Edits to a nanobody designed against a Lactiplantibacillus plantarum WxL domain-containing protein

Target, the WxL domain-containing protein: MDNGDTDLAGASLDFGTNQITAATKDDNYDNTNKSAAVSVVDLRGTAAGWDLRVKQNDVFKNDKAVANKELTGAILTLNGVLDSNASTTGADATANTGVALDTLNSDKVLMTAAVGKGNGKNVADIAKSQLMVPKTTARATGSYSTTLTWSLNTAPANS

Starting nanobody, numbered sequentially: QVQLQESGGGLVQAGGSLKLSCTASGLTFSTYAMGWFRQIARKKREFVASIGSSGGYTNYLDSVKGRFIISRDDAKNTLYLQMNSLKPEDTAVYYCAAAKRGILLEGEFGYDYWGQGTQVTVSS

Co-folded model of the target and the binder:
């Protein structure tokens, strides 16, 4: 999957290349980058907490085609799991599964650290993320890609 | 105008040591989180180490843990990277970077200012 200028090196996802489906059912593609992960590094030492948010910037678009340029209706679902081996012992952020990027430019929360948590490095393994493409979506040969924007909120809500 | 200037690079044999320095001007150094990155030719920059604005918390790339030590001297506006037990795979251009925020995504995002880089070459 091609990424924009702001992507994270370890977070790239790849759902296969140039797949053409004469679909009678929705396709679900597993991510093939088994090392896909996003890491939050909290160097503040305050344990003030945070959340990690992600949004999809645009629809998936073909790199070459004029017809069927957009992969209409495709939904990228991020499945985050805290990698305790790669994370600072005791940091204890919570990563979310089933984070569907079904609304463009809408922040979704992938990982959260409550107050008292999150100092140091917390790694969300997203290797088990999936791309669903509806059976009704017309497709061209070529590469479909989009970009994601990651952001940190440094004061998670305590209500 | 913010400037970050690296020094201390050079040629060293495998198993040897180097200490990199990064002198900062045009910012209140003590309030910035600092990091070291490296770039092997035709690859994206790779995170190496970071240190918080108070100097208390550090983070390292797994492959350099135990070999590299990041430190800072706020009185001198200088960031350091002590590199020990160097391996040929440590050969890269090393960059100093500064971030206003003390919480960052790992990788180069969130760093506001960058140095020009210093070459480290580790021969076998």
């Amino acid at each position: 999957m091609d990424n924009g200028d702001t992507d994270l090196a370890g977070a790239s996802l790849d759902f296969g290349t140039n797949q053409i489906t004469a679909a009678t059912k929705d396709d679900n593609y597993d991510n093939t980058n088994k090392s896909a992960a996003v890491s939050v590094v909290d160097l503040r030492g305050t344990a003030a907490g945070w959340d990690l948010r992600v949004k999809q910037n645009d629809v998936f678009k073909n790199d070459k085609a004029v017809a069927n340029k957009e992969l209409t209706g495709a939904i990228l679902t991020l499945n985050g799991v805290l990698d305790s081996n790669a994370s600072t012992t005791g940091a204890d952020a919570t990563a979310n599964t089933g984070v569907a990027l079904d609304t463009l430019n809408s922040d979704k929360v992938l990982m959260t650290a409550a107050v008292g948590k999150g100092n140091g490095k917390n790694v969300a393994d997203i290797a088990k993320s999936q791309l669903m493409v509806p059976k009704t979506t017309a497709r061209a040969t070529g590469s479909y890609s989009t970009t994601l924007t990651w952001s940190l909120n440094t004061a998670p809500a305590n209500s | 105008q913010v400037q970050l200037q690296e020094s201390g690079g050079g040629l060293v044999q495998a198993g040897g040591s180097l200490k990199l320095s990064c002198t900062a001007s045009g910012l209140t150094f003590s309030t910035y989180a600092m990091g070291w990155f490296r770039q092997i030719a035709r690859k994206k920059r790779e995170f190496v180490a970071s240190i918080g604005s108070s100097g208390g918390y550090t983070n390292y790339l797994d492959s350099v843990k135990g070999r590299f030590i990041i430190s800072r001297d706020d009185a001198k506006n200088t960031l350091y990277l002590q590199m020990n037990s160097l391996k040929p795979e440590d050969t890269a251009v090393y960059y100093c970077a500064a971030a206003k925020r003390g919480i960052l995504l790992e990788g180069e995002f969130g760093y506001d200012y960058w140095g020009q880089g210093t070459q480290v070459t580790v021969s076998s």

All structures, and all judgments of whether an edit strengthened, weakened or preserved binding, were computed rather than measured.

(1) The Gly102Ala/Leu105Ile candidate was predicted to bind worse than the starting design. In the binder's CDR3, Gly102 had formed a backbone hydrogen bond with target Leu43, and Leu105 had rested against target Leu8, Trp150 and Leu152. The candidate could not be placed reliably on the target, and the effects of the edits could not be separated.

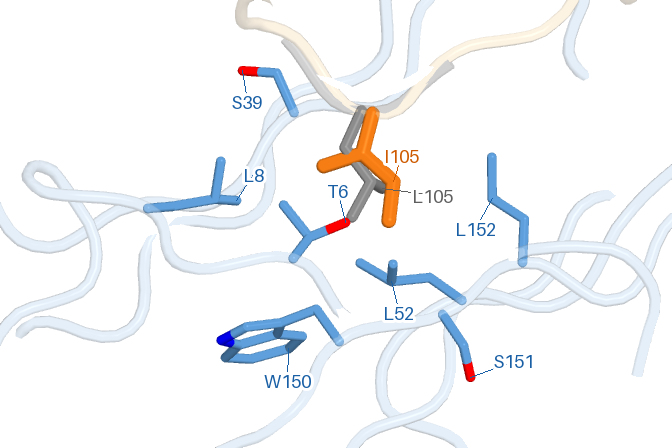
Leu105Ile near target Leu8, Trp150 and Leu152, with the old side chain gray, the new one orange and target residues blue. These views use one predicted model apiece and draw its polar contacts as dashes; the text goes by what most predictions agree on, which may be fewer bonds.

(2) Tyr57Arg was classified as strongly affinity-reducing in the prediction. The CDR2 tyrosine had lain against target Leu43, Asn119 and Gly120, and no dependable binding mode emerged with arginine. A positive charge may be poorly suited to a site beside target Leu43 and Lys121.

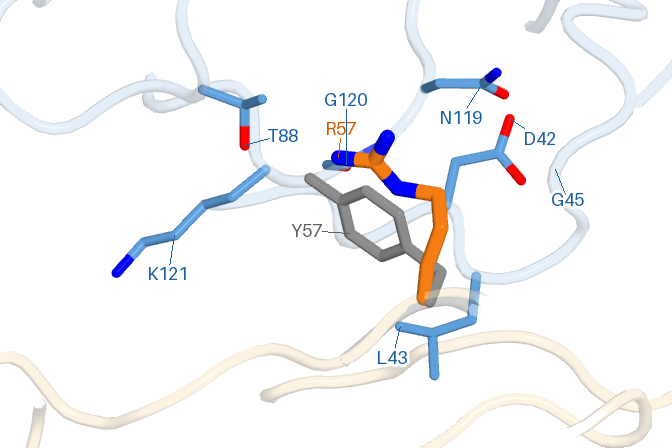
Tyr57Arg, overlaid on the earlier pose, near target Leu43, Asn119, Gly120 and Lys121.

(3) With Ser50Gln/Leu104Met in place, the binder was predicted to outperform the starting design, and it became the incumbent. Ser50 in CDR2 had only grazed target Val41 and Leu43, whereas the longer glutamine settled against Leu43. Met104 kept the backbone hydrogen bond to target Val41, although binder Asn59 lost its contact with that residue. Fuller coverage of Leu43 may have helped, but neither edit was tested alone.

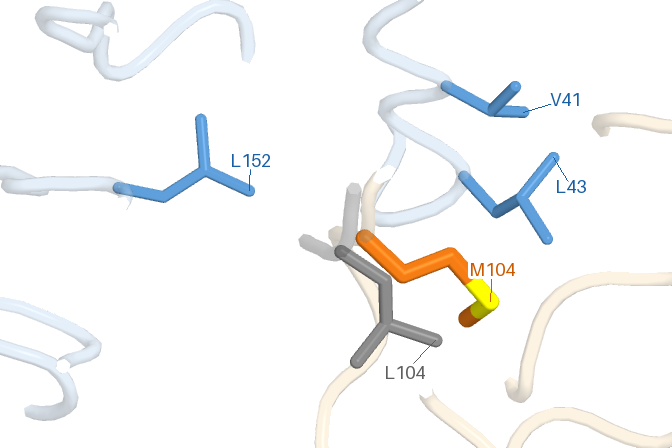
Leu104Met near target Val41, Leu43 and Leu152.

(4) Introducing Gly110Asn brought a predicted decline in binding. Neither residue made steady contact with the target from this CDR3 position. Elsewhere, binder Ala33 gained contact with target Leu43, binder Ser53 formed hydrogen bonds to the backbone of target Leu43 and Arg44, and binder Phe109 lost target Leu8. These mixed changes did not explain the decline.

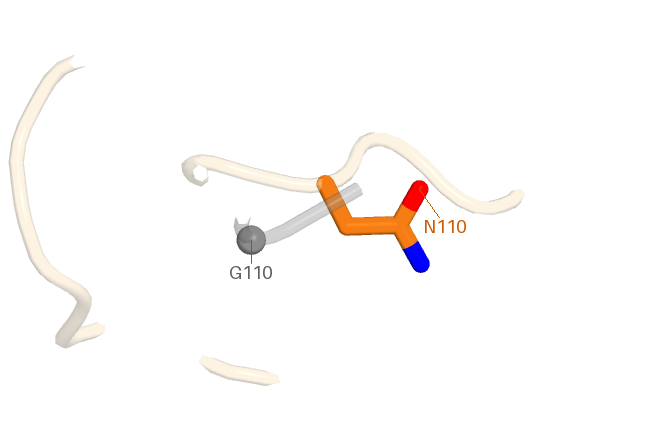
Gly110Asn, with no target residue close enough to be drawn.

(5) The expected effect of Gly102Leu/Leu105Phe was much weaker binding. Leu102 kept the backbone bond to target Leu43 and added contact with target Arg44. Leu105 had touched target Leu8, Val40 and Leu152, whereas phenylalanine retained only Leu8 and reached Val38, Leu52 and Trp150. The ring may have fitted this hydrophobic patch poorly, although a cost from Leu102 could not be excluded.

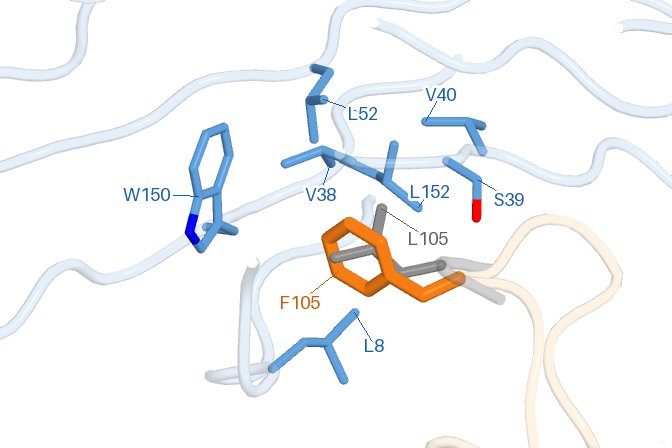
Leu105Phe among target Leu8, Val38, Val40, Leu52, Trp150 and Leu152.

(6) For Arg101Ser/Met104Gln, the modelled interface was far weaker than the incumbent's. Arg101 in CDR3 had only brushed target Leu152 and Thr154, while Met104 had made the backbone bond to target Val41. The candidate's position on the target was uncertain. A polar glutamine may be unfavorable near target Val41 and Leu43, but its effect was not isolated.

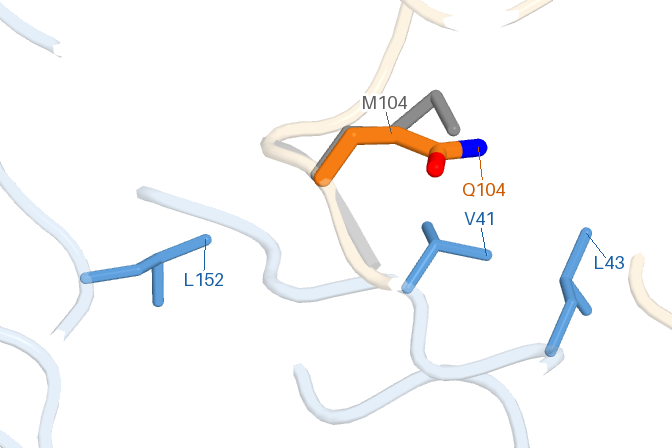
Met104Gln near target Val41, Leu43 and Leu152.

(7) Tyr57Val was predicted to be affinity-enhancing and was carried forward. Tyrosine had touched target Leu43, Gly45 and Asn119 and formed a hydrogen bond with Asn119. Valine kept only the Leu43 contact, and binder Phe109 lost target Leu8. The reduced contacts did not account for the gain, though they suggested that a compact nonpolar side chain against Leu43 was sufficient.

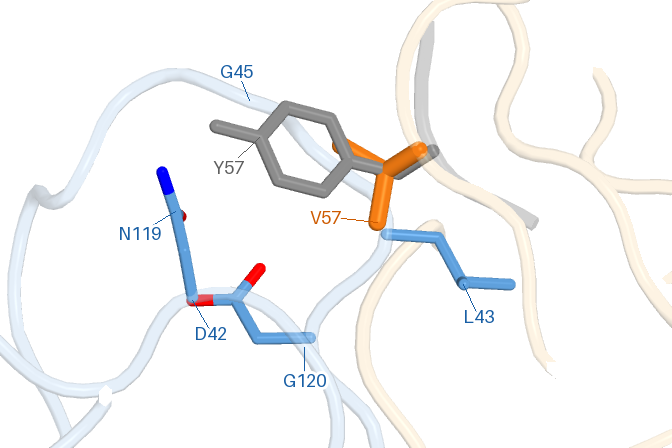
Tyr57Val near target Leu43, Gly45 and Asn119.

(8) With Thr31Ser/Glu106Leu, the binder fell far below the incumbent in predicted binding. Position 31 in CDR1 had no steady target contact before or after. Glu106 in CDR3 had formed a backbone hydrogen bond with target Ser39 and a salt bridge with target Lys121, and had also touched Val41. The binder shifted, and Leu106 retained only the Val41 contact. Loss of the charge pair was the likelier cause, although the edits were not separated.

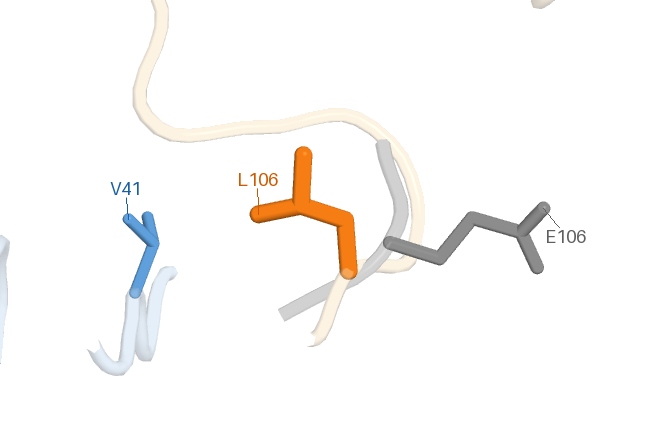
Glu106Leu near target Val41, with the old binder overlaid on the new pose.

(9) Introducing Asn59Val/Leu105Tyr produced a large predicted loss of binding. Asn59 in CDR2 had touched target Lys121, and Leu105 had sat against target Leu8, Val40 and Leu152. No reliable complex was obtained. Tyrosine's bulk and hydroxyl may have suited that nonpolar patch poorly, while the contribution of Val59 was unresolved.

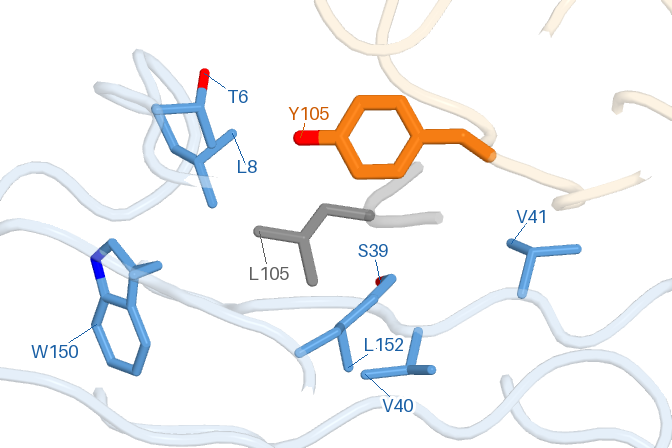
Leu105Tyr, overlaid on the earlier pose, near target Leu8, Val40, Trp150 and Leu152.

(10) Val57Tyr/Arg101Ile was expected to weaken binding greatly. Val57 had contacted target Leu43 and Arg101 had contacted target Asp2, but the candidate had no trustworthy placement. Restoring tyrosine reversed a favorable edit, and isoleucine put a hydrophobic group near the target's polar N-terminal segment. Either may have contributed.

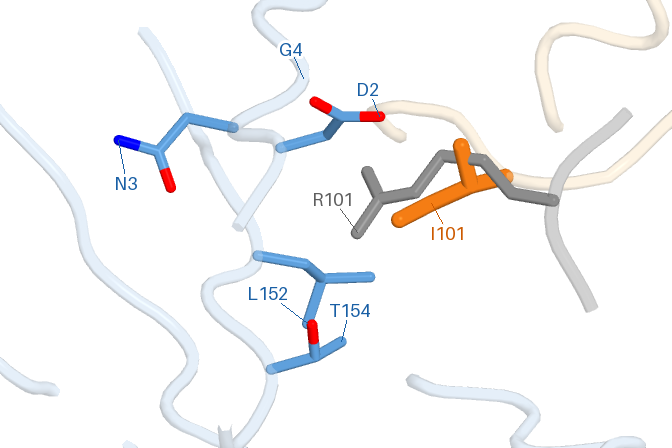
Arg101Ile, overlaid on the earlier pose, near target Asp2, Asn3, Leu152 and Thr154.

(11) The Gly102Asn/Ile103Leu candidate was predicted to bind better and became the incumbent. Asn102 preserved the backbone bond to target Leu43 and added side-chain contact with Leu43 and target Arg44. Like isoleucine, Leu103 lay against target Asp42, Arg44, Trp50 and Thr154, but it exchanged Val40 for Leu152. A closer fit of this part of CDR3 was a plausible explanation, with neither edit individually responsible on this evidence.

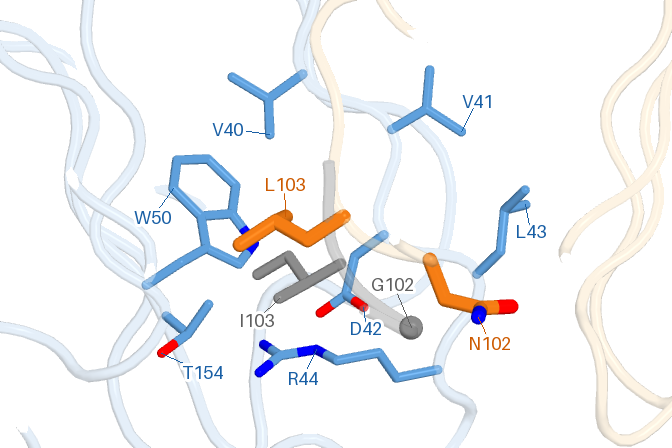
Gly102Asn/Ile103Leu near target Val40, Asp42, Leu43, Arg44, Trp50 and Thr154.

(12) Leu105Tyr alone was computed to be strongly affinity-reducing. Leucine had nestled among target Leu8, Val40, Trp150 and Leu152. Tyrosine instead touched target Asp7, Ala9 and Val41, forming a hydrogen bond with Asp7. The binder shifted, and its Glu106 lost the backbone bond to target Ser39. The patch apparently could not accommodate tyrosine, an edit that by itself could account for the loss in candidate 9.

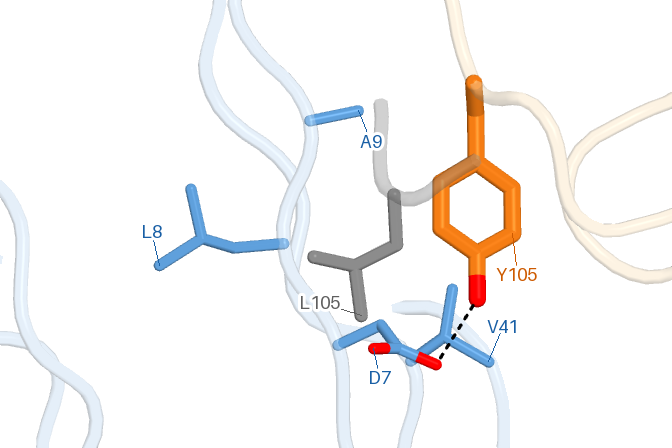
Leu105Tyr near target Asp7, Leu8, Ala9 and Val41, with the old binder overlaid on the new pose.

(13) With Phe109Met, the binder roughly matched the incumbent in predicted binding, and the edit was not retained. Phe109 in CDR3 no longer had a steady target contact, whereas methionine reached target Thr6 and Leu8. These peripheral contacts appeared to add little.

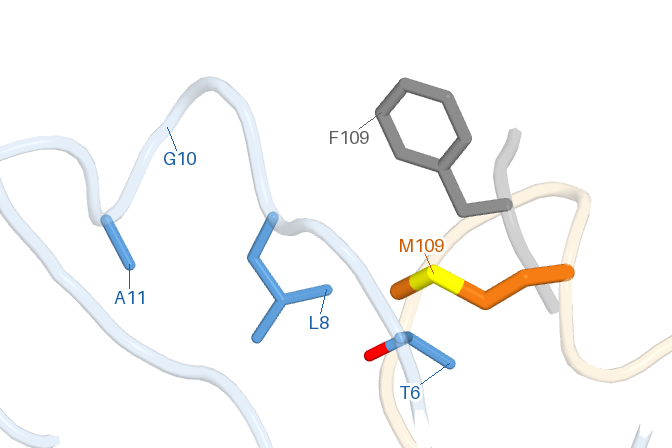
Phe109Met near target Thr6 and Leu8.

(14) Introducing Asn102Asp/Leu105Tyr led to a steep decline in modelled binding. Asn102 had engaged target Leu43 and Arg44, and Leu105 had occupied the hydrophobic patch, but the candidate could not be positioned with confidence. Because Leu105Tyr was already damaging alone, the result said little about aspartate at position 102.

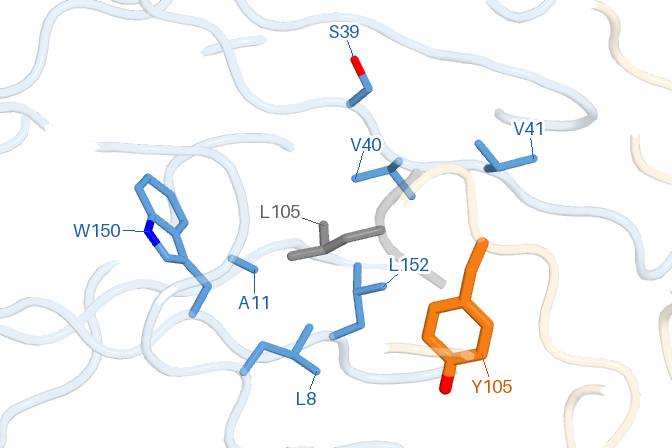
Leu105Tyr, overlaid on the earlier pose, near target Leu8, Val40, Trp150 and Leu152.

(15) Arg101Glu was expected to leave binding about the same, and the incumbent was kept. Arginine had formed a hydrogen bond with target Thr6, while glutamate made no steady contact. Tolerance of this charge reversal suggested that neither the bond nor the positive charge was important.

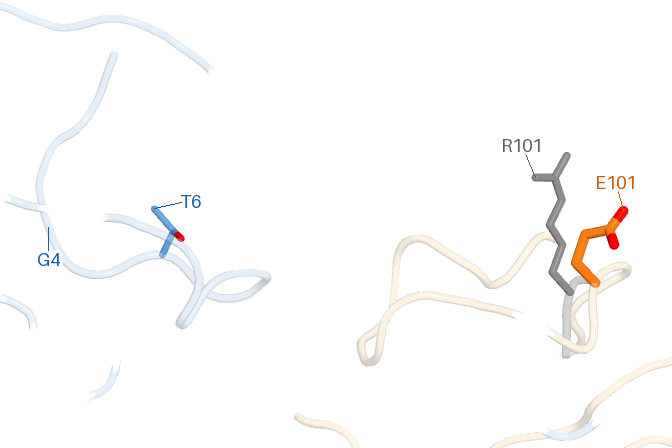
Arg101Glu near target Gly4 and Thr6.

The best design was candidate 11, carrying Ser50Gln/Tyr57Val/Gly102Asn/Ile103Leu/Leu104Met. Its interface was modelled with confidence, and it was predicted to bind far better than the starting nanobody.

Final sequence: QVQLQESGGGLVQAGGSLKLSCTASGLTFSTYAMGWFRQIARKKREFVAQIGSSGGVTNYLDSVKGRFIISRDDAKNTLYLQMNSLKPEDTAVYYCAAAKRNLMLEGEFGYDYWGQGTQVTVSS

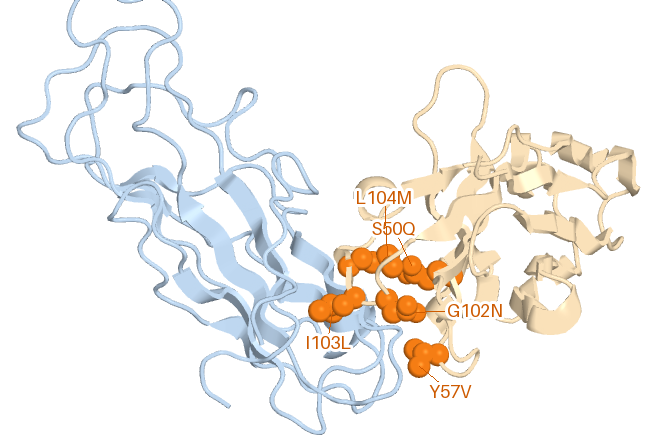
The final complex, with the target pale blue, the binder pale orange and side chains that differ from the start shown as orange spheres.

The predictions favored a CDR3 running along the target's Ser39 to Leu43 segment, held by backbone hydrogen bonds from binder positions 102, 104 and 106. The preferred side chains were leucine at 105 for the patch of target Leu8, Val40, Trp150 and Leu152, leucine at 103 against target Trp50 and its neighbors, and glutamate at 106 opposite target Lys121. Asn102, Gln50 and a compact Val57 covered target Leu43, with a nonpolar Met104 nearby. Of the retained edits, only Tyr57Val was tested alone. Positions 101 and 109 each tolerated a substitution without gain.

The predictions disfavored arginine at 57, tyrosine at 105 and asparagine at 110. Every candidate that replaced Leu105 fared worse, and paired edits also cautioned against removing the charge at 106, placing glutamine at 104, or using serine or isoleucine at 101. Added contacts alone were no guarantee of better predicted binding.